Q: The target is a muconolactone isomerase domain-containing protein from Bacteroidota, possibly just one domain of it: MKRIIVDIVSNLDAIPNLQDLLPLEFAASLALKEKGVLENLFTKEDRMGAVLIFQDLELEQAKDAVSKLPLFDYFEKVEYFEVSKHF

The starting binder is a nanobody: QVKLEESGGGLVQAGRSLRLSCAASEHLSSFIFLGWFRQAPGKERESVAVIIWDGSFTSYADSVKGRFTISRDNAKKTLYLQMNSLKPEDTAVYYCAALSEESGFKWSWGQGTQVTVSS

A model of the two together, with the target as the first chain:
């Protein structure tokens, strides 16, 4: 099964008004999960970003979805890994 | 329809502490985020602190960092705001809020509790 892992680097504690934006980020992510294209969302324990796992979409669609996230302007680096899930 | 009921507000001298409580009608795991907002006279309501439902992530407005602590007790269905080193500029009506998928990802609000900090 094809997956796209997205590694997001951002310093969450440096984002102005994070307390306003983070709930919106989670709401947007849950909407993607409801559509069946976002399998998992992880926040990094060091608060330096997140990891997303997409399914059932192409790389360009994943990039488009990420670009529409409320925190996108604060992402320092975004890397995409197309992977095969075996179990 | 979630119900949120704040308590613990009052008049307090600057430099002192208060703890606000918010009783929820549902288990806190029913929400995505919980938070405290405040509204001072003549100003817009602003977020003060938010916490994800499982407690793993918190975020604070810059004006309260290091002084205020948000926390929760899932067994009691209760959200807390510990407010230390209070300043006159913290004077506001404080609102408990919850964000859920059931509410269409809109904040549900409590009635508010007044906090007044005298110099």
């Amino acid at each position: 099964m094809k997956r796209i892992i997205v590694d997001i680097v951002s310093n969450l504690d440096a984002i102005p008004n994070l307390q306003d934006l983070l709930p919106l980020e989670f709401a947007a992510s849950l909407a993607l999960k409801e559509k069946g294209v976002l399998e998992n969302l992880f926040t990094k324990e060091d608060r330096m970003g997140a990891v997303l796992i997409f399914q059932d979409l192409e790389l360009e669609q994943a990039k488009d979805a990420v670009s529409k996230l409320p925190l996108f302007d604060y992402f320092e680096k975004v890397e995409y890994f197309e992977v095969s899930k075996h179990f | 329809q979630v119900k949120l009921e704040e308590s613990g507000g009052g008049l307090v001298q600057a430099g002192r502490s208060l703890r606000l409580s918010c009783a929820a009608s549902e288990h806190l795991s029913s929400f995505i985020f919980l938070g405290w907002f405040r509204q001072a006279p003549g100003k817009e309501r602003e977020s003060v602190a938010v916490i994800i439902w499982d407690g793993s992530f918190t975020s604070y407005a810059d004006s309260v960092k290091g002084r205020f602590t948000i926390s929760r007790d899932n067994a009691k269905k209760t959200l807390y705001l510990q407010m230390n080193s209070l300043k006159p500029e913290d004077t506001a009506v404080y609102y408990c809020a919850a964000l859920s998928e059931e509410s269409g990802f809109k904040w549900s609000w409590g009635q508010g509790t007044q906090v007044t900090v005298s110099s």

How does it sit?

A: Mostly against a helical surface. Binder F33 lies on target L22, P23 and F26, and binder V50, L99 and W107 also meet P23. Binder I32 and F105 extend the contact to target L30, while CDR2 reaches target L18, Q19 and R47. Numbering is sequential along each chain, rather than by an antibody scheme. All structures and outcomes here are computed predictions, untested by experiment.

Q: What do I52M and E102R do to the binder?

A: Predicted affinity is higher, and this variant becomes the running best. In CDR2, M52 rests on target F26 as isoleucine did, while CDR3 position 102 makes no lasting contact either way. Flexible methionine may fit the ring better, or the charge reversal may help, but the contacts don't settle it.

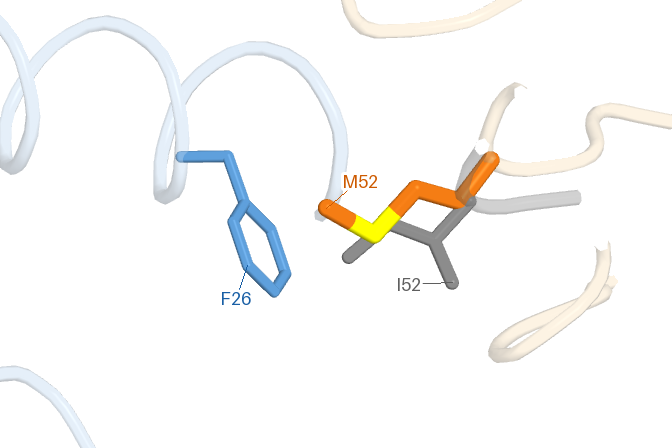
I52M beside target F26, with the old side chain gray, the new one orange and target residues blue. These views use one predicted model apiece and draw its polar contacts as dashes; the discussion ignores those that don't recur across predictions.

Q: And I32V with F105M?

A: Predicted affinity is essentially unchanged, so neither is kept. In CDR1, isoleucine lay against target L30, whereas the shorter valine only grazes F26 and L30. In CDR3, methionine covers target A27 and L30 as phenylalanine did, suggesting that a ring is dispensable there.

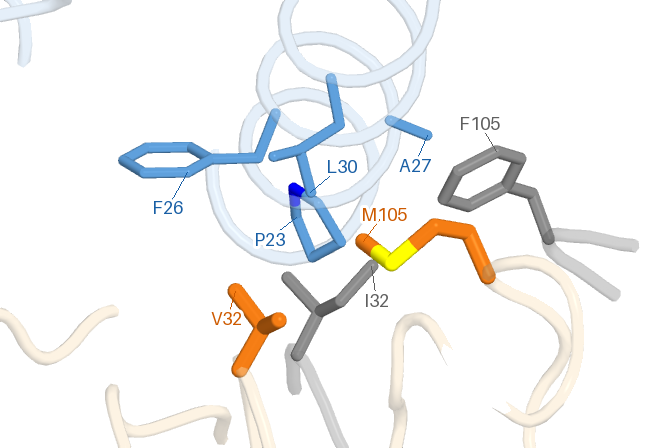
F105M and I32V with target P23, F26, A27 and L30.

Q: What about F57L, in CDR2?

A: It comes out far ahead in the prediction and is the new running best. Phenylalanine touched target L12, L22 and R47; leucine keeps L22 and meets F26 and the strand residue T43 instead. The smaller, branched side chain seems to fit better between helix and strand, even though binder S47 loses a hydrogen bond to target Q19.

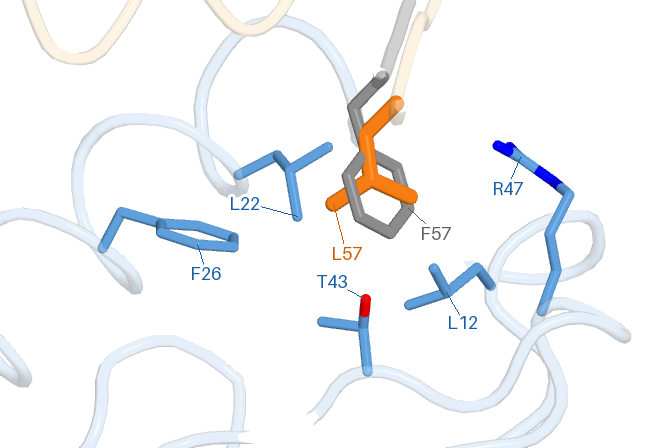
F57L among target L12, L22, F26, T43 and R47.

Q: How does I32P with L57I fare?

A: Predicted affinity is much lower. Both positions lose target F26, with proline holding only L30 and isoleucine keeping L22 and T43. Proline constrains the backbone and isoleucine branches closer to it than leucine, so either could spoil the fit.

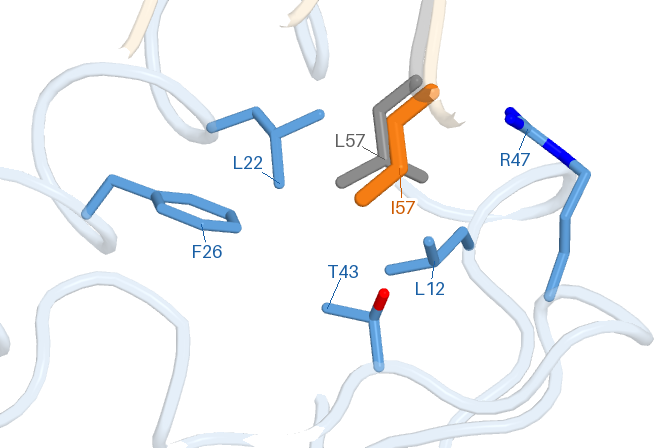
L57I among target L12, L22, F26, T43 and R47.

Q: And F33I with F105L?

A: That variant falls far behind in the prediction, with no reliable placement on the target. The original rings covered target L22, P23 and F26 from position 33, and A27 and L30 from position 105. Smaller side chains may leave too little surface to anchor the binder.

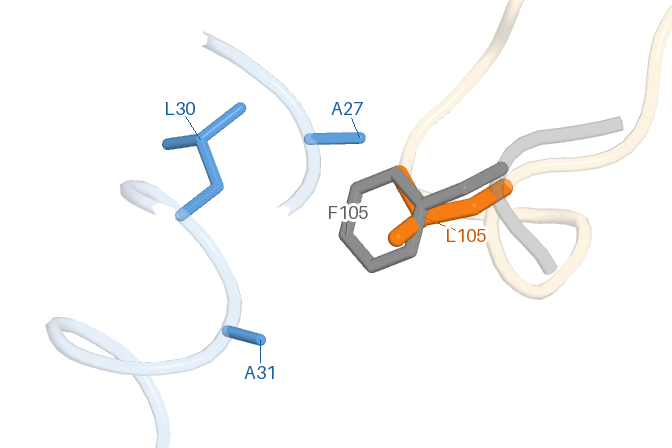
F105L near target A27, L30 and A31, with the variant overlaid on the earlier design's pose.

Q: What happens with S59D and E101G?

A: Predicted affinity drops sharply. In CDR2, aspartate keeps serine's contacts with target L18 and Q19, including a backbone hydrogen bond, and adds a salt bridge to R47. In CDR3, glycine removes a negative charge near target E34. Both look helpful, so the contacts don't explain the loss; burying a charge or loosening the loop might.

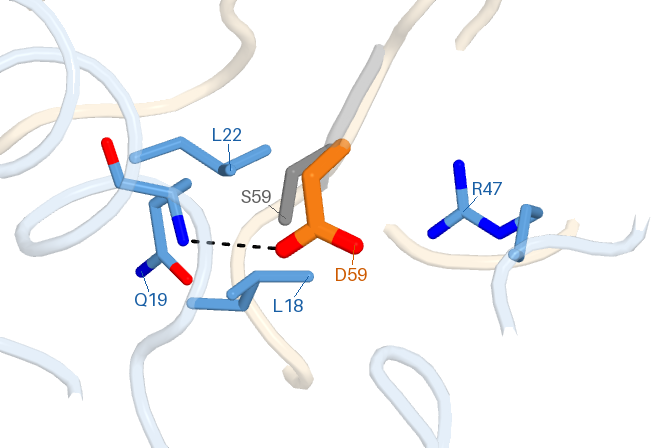
S59D with target L18, Q19, L22 and R47.

Q: What about L57F with L99M?

A: The pair comes out far behind in the prediction. Phenylalanine gives up target F26 and T43 to return to L12 and R47, while methionine in CDR3 touches P23 as leucine did. Undoing the earlier gain at position 57 probably accounts for much of this.

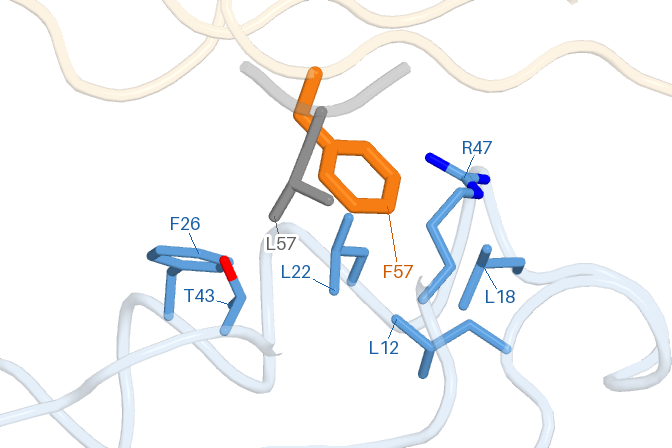
L57F among target L12, L22, F26, T43 and R47.

Q: And F33L alone?

A: Predicted affinity is much lower. Leucine still touches target L22, P23 and F26, but binder V50 slips off P23 and binder L57 trades F26 for L12. The broad aromatic ring apparently supports the neighbouring contacts as well as its own.

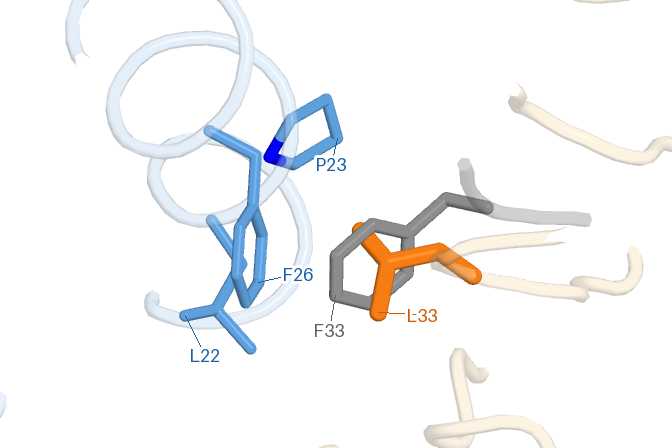
F33L against target L22, P23 and F26.

Q: How about S59V with L99I?

A: This variant trails the running best in the prediction. Valine stays against target L18 and Q19 but lacks serine's hydrogen bond, and isoleucine loses leucine's steady contact with target P23. Both branch near the backbone, which may be awkward at either site.

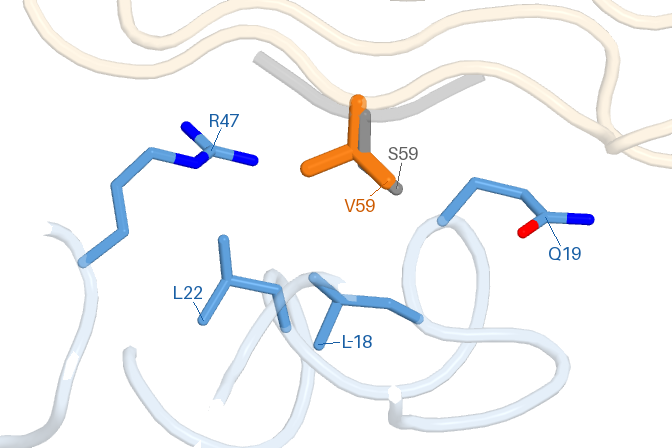
S59V with target L18, Q19, L22 and R47.

Q: And L57F with L99F?

A: Predicted affinity is lower. F57 again abandons target F26 and T43, lying on L12, L18, L22 and R47. F99 adds target A27 to its P23 contact, while binder V50 loses P23. The drop is smaller than with methionine at 99, so a ring there may partly compensate.

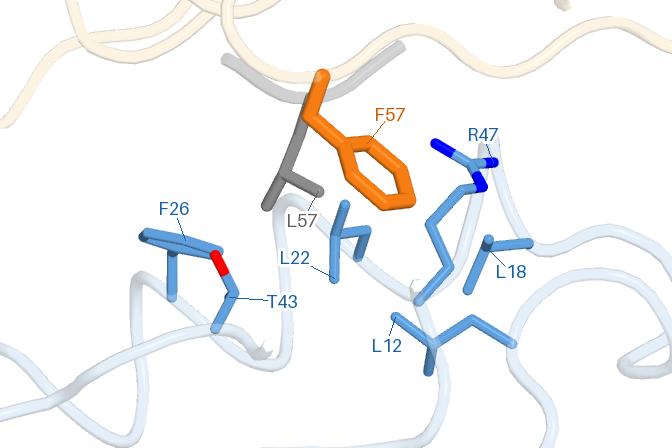
L57F among target L12, L18, L22, F26, T43 and R47.

Q: What do M52L and W107I give?

A: A much lower predicted affinity, and no dependable pose. Methionine had rested on target F26, and the CDR3 tryptophan on P23. Flat aromatic rings stack well against proline, which isoleucine cannot imitate, though this pair alone cannot assign the blame.

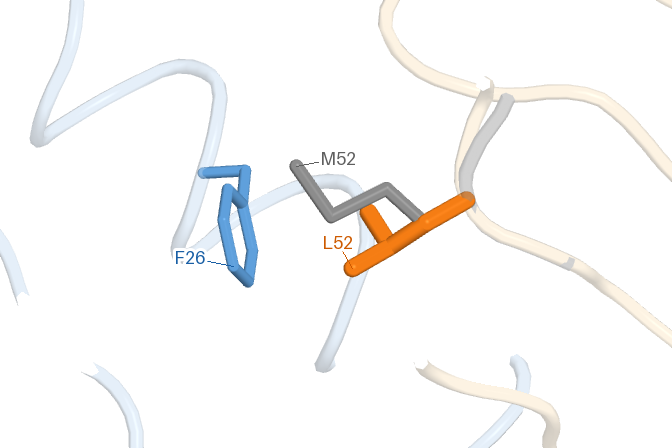
M52L near target F26, with the variant overlaid on the earlier design's pose.

Q: And V50Y with F105V?

A: It lands far behind in the prediction, and its placement is uncertain. In CDR2, V50 fitted against target Q19 and P23, where tyrosine may be too bulky. Valine at 105 may be too short to cover target A27 and L30.

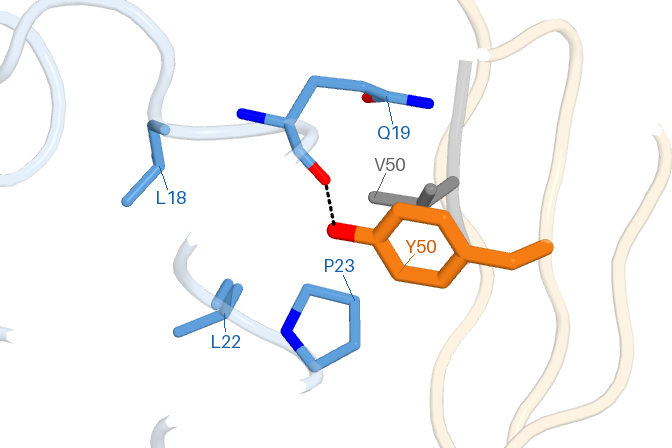
V50Y with target L18, Q19, L22 and P23.

Q: What about F33S with T58V?

A: Predicted affinity falls steeply. Serine keeps only target P23, losing L22 and F26; binder M52 picks up L22 and P23, but binder F105 loses L30. Position 58 in CDR2 still hydrogen-bonds to target R47 through the backbone, so the missing ring is the likelier cause.

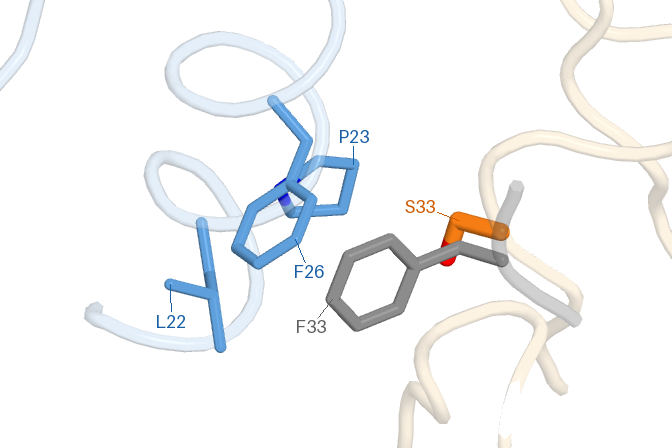
F33S against target L22, P23 and F26.

Q: How do I32L and L57V compare with the running best?

A: They come out behind in the prediction. L32 keeps target F26 but swaps L30 for A27. V57 retains only target L22, apparently too short to reach F26 and T43.

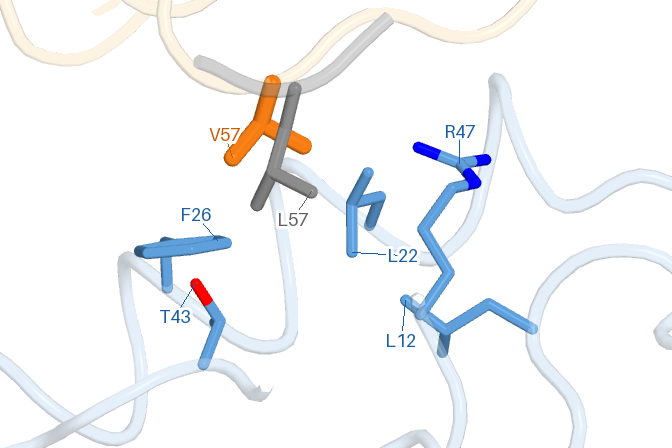
L57V among target L12, L22, F26, T43 and R47.

Q: And M52L by itself?

A: Predicted affinity stays about level, so methionine remains. Leucine offers a similar hydrophobic surface to target F26. That points to W107I as the damaging replacement in the earlier pair.

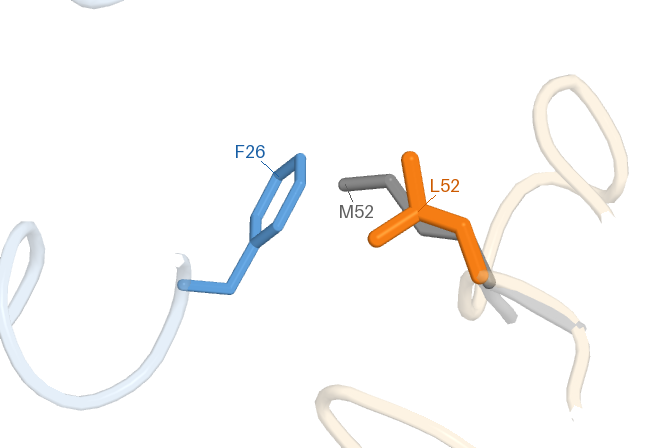
M52L beside target F26.

Q: What about L99S with E101D?

A: Predicted affinity is far lower, and no convincing pose emerges. Small, polar serine removes the hydrophobic side chain that covered target P23. Aspartate preserves the negative charge that sat near target E34, so it probably offers no relief.

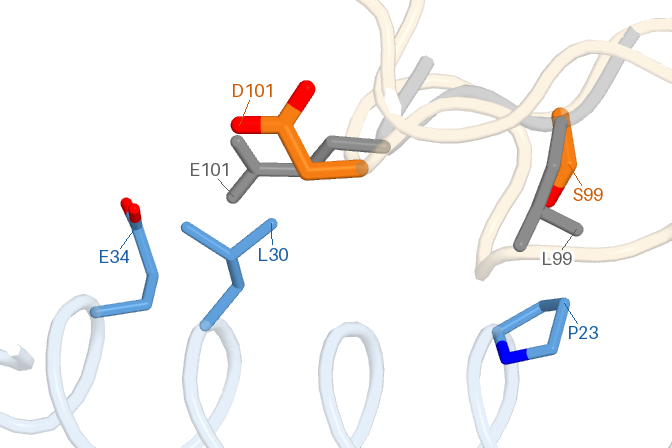
E101D and L99S near target P23, L30 and E34, with the variant overlaid on the earlier design's pose.

Q: And S59A with E101Q?

A: This variant comes out ahead in the prediction and takes over as the running best. Alanine stays against target L18 and Q19 without serine's hydrogen bond, which thus seems dispensable. Neutral glutamine only brushes target L30 and E34, plausibly easing glutamate's repulsion. Neither replacement can be credited alone.

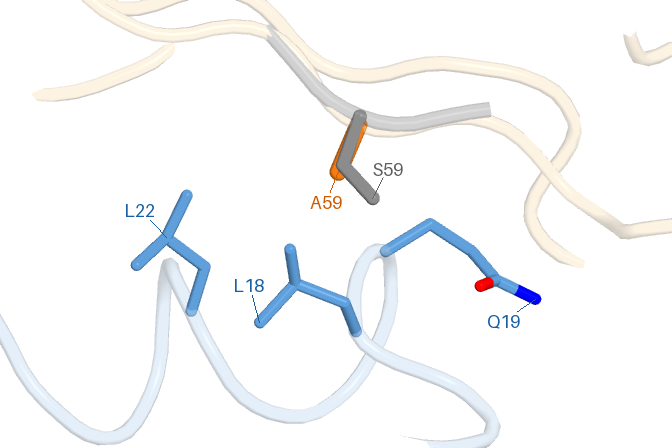
S59A with target L18, Q19 and L22.

Q: What does F33T do?

A: Predicted affinity is lower. Threonine holds target P23 but loses L22 and F26. Although binder M52 gains L22, binder I32, L57 and L99 lose target F26, T43 and P23 respectively, again suggesting that the ring organizes its surroundings.

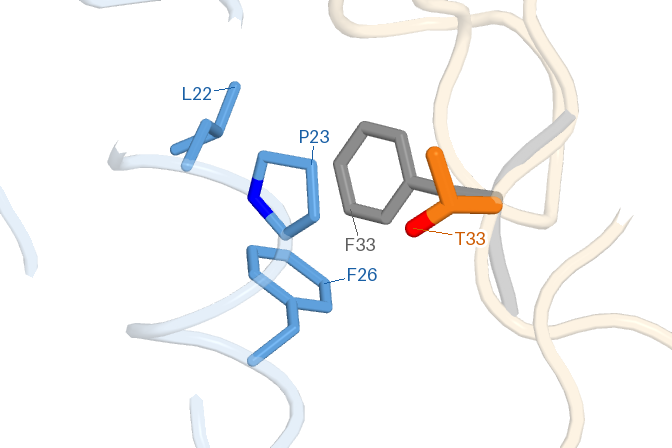
F33T against target L22, P23 and F26.

Q: And F33V with V50T?

A: The prediction puts it far behind. V33 touches only target P23, binder L57 trades T43 for L12, and framework S47 loses its hydrogen bond to target D20. T50 keeps valine's contacts with target Q19 and P23, so suspicion falls mainly on position 33.

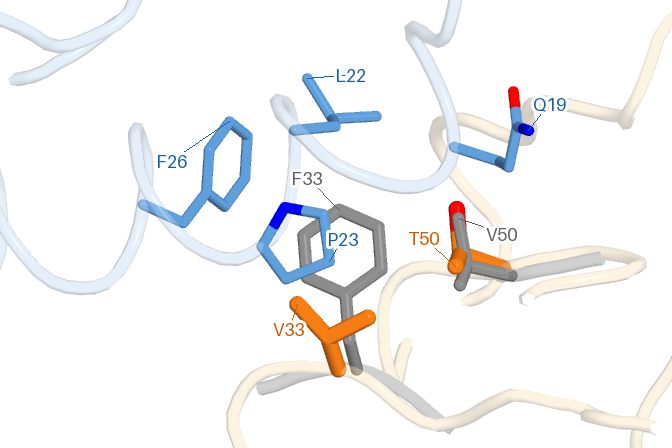
V50T and F33V with target Q19, L22, P23 and F26.

Q: Which design is best overall?

A: The one carrying I52M, F57L, S59A, E101Q and E102R, with a confidently modelled interface and a much higher predicted affinity than the start: QVKLEESGGGLVQAGRSLRLSCAASEHLSSFIFLGWFRQAPGKERESVAVIMWDGSLTAYADSVKGRFTISRDNAKKTLYLQMNSLKPEDTAVYYCAALSQRSGFKWSWGQGTQVTVSS

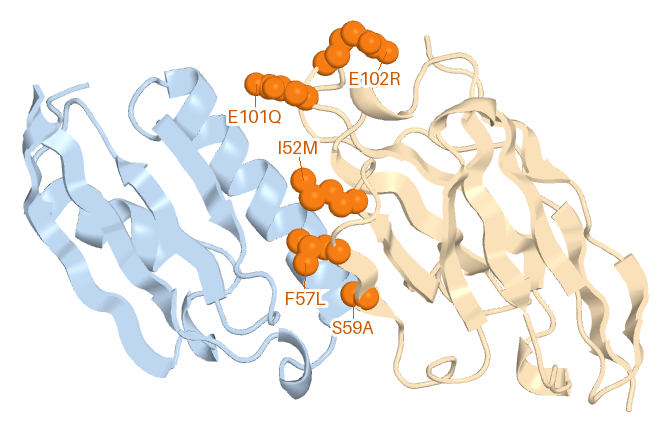
The final complex, with the target pale blue, the binder pale orange and side chains that differ from the start as orange spheres.

Q: What does this target want from a binder?

A: The predictions favor close hydrophobic cover of target L22, P23, F26 and L30. On the binder, that means phenylalanine at 33 and leucine at 57, the latter also reaching target T43. V50, L99 and W107 surround target P23, methionine or leucine serves at 52, and a long hydrophobic residue suits 105. Small, uncharged A59 and neutral Q101 are favored together, while binder S47 and the backbone at 58 supply hydrogen bonds to target D20 and R47.

The predictions argue against shrinking F33 or changing the shape of L57. With less certainty, since these replacements came in pairs, they also disfavor losing the ring at 107, bulk at 50, a small polar residue at 99 and a negative charge at 59.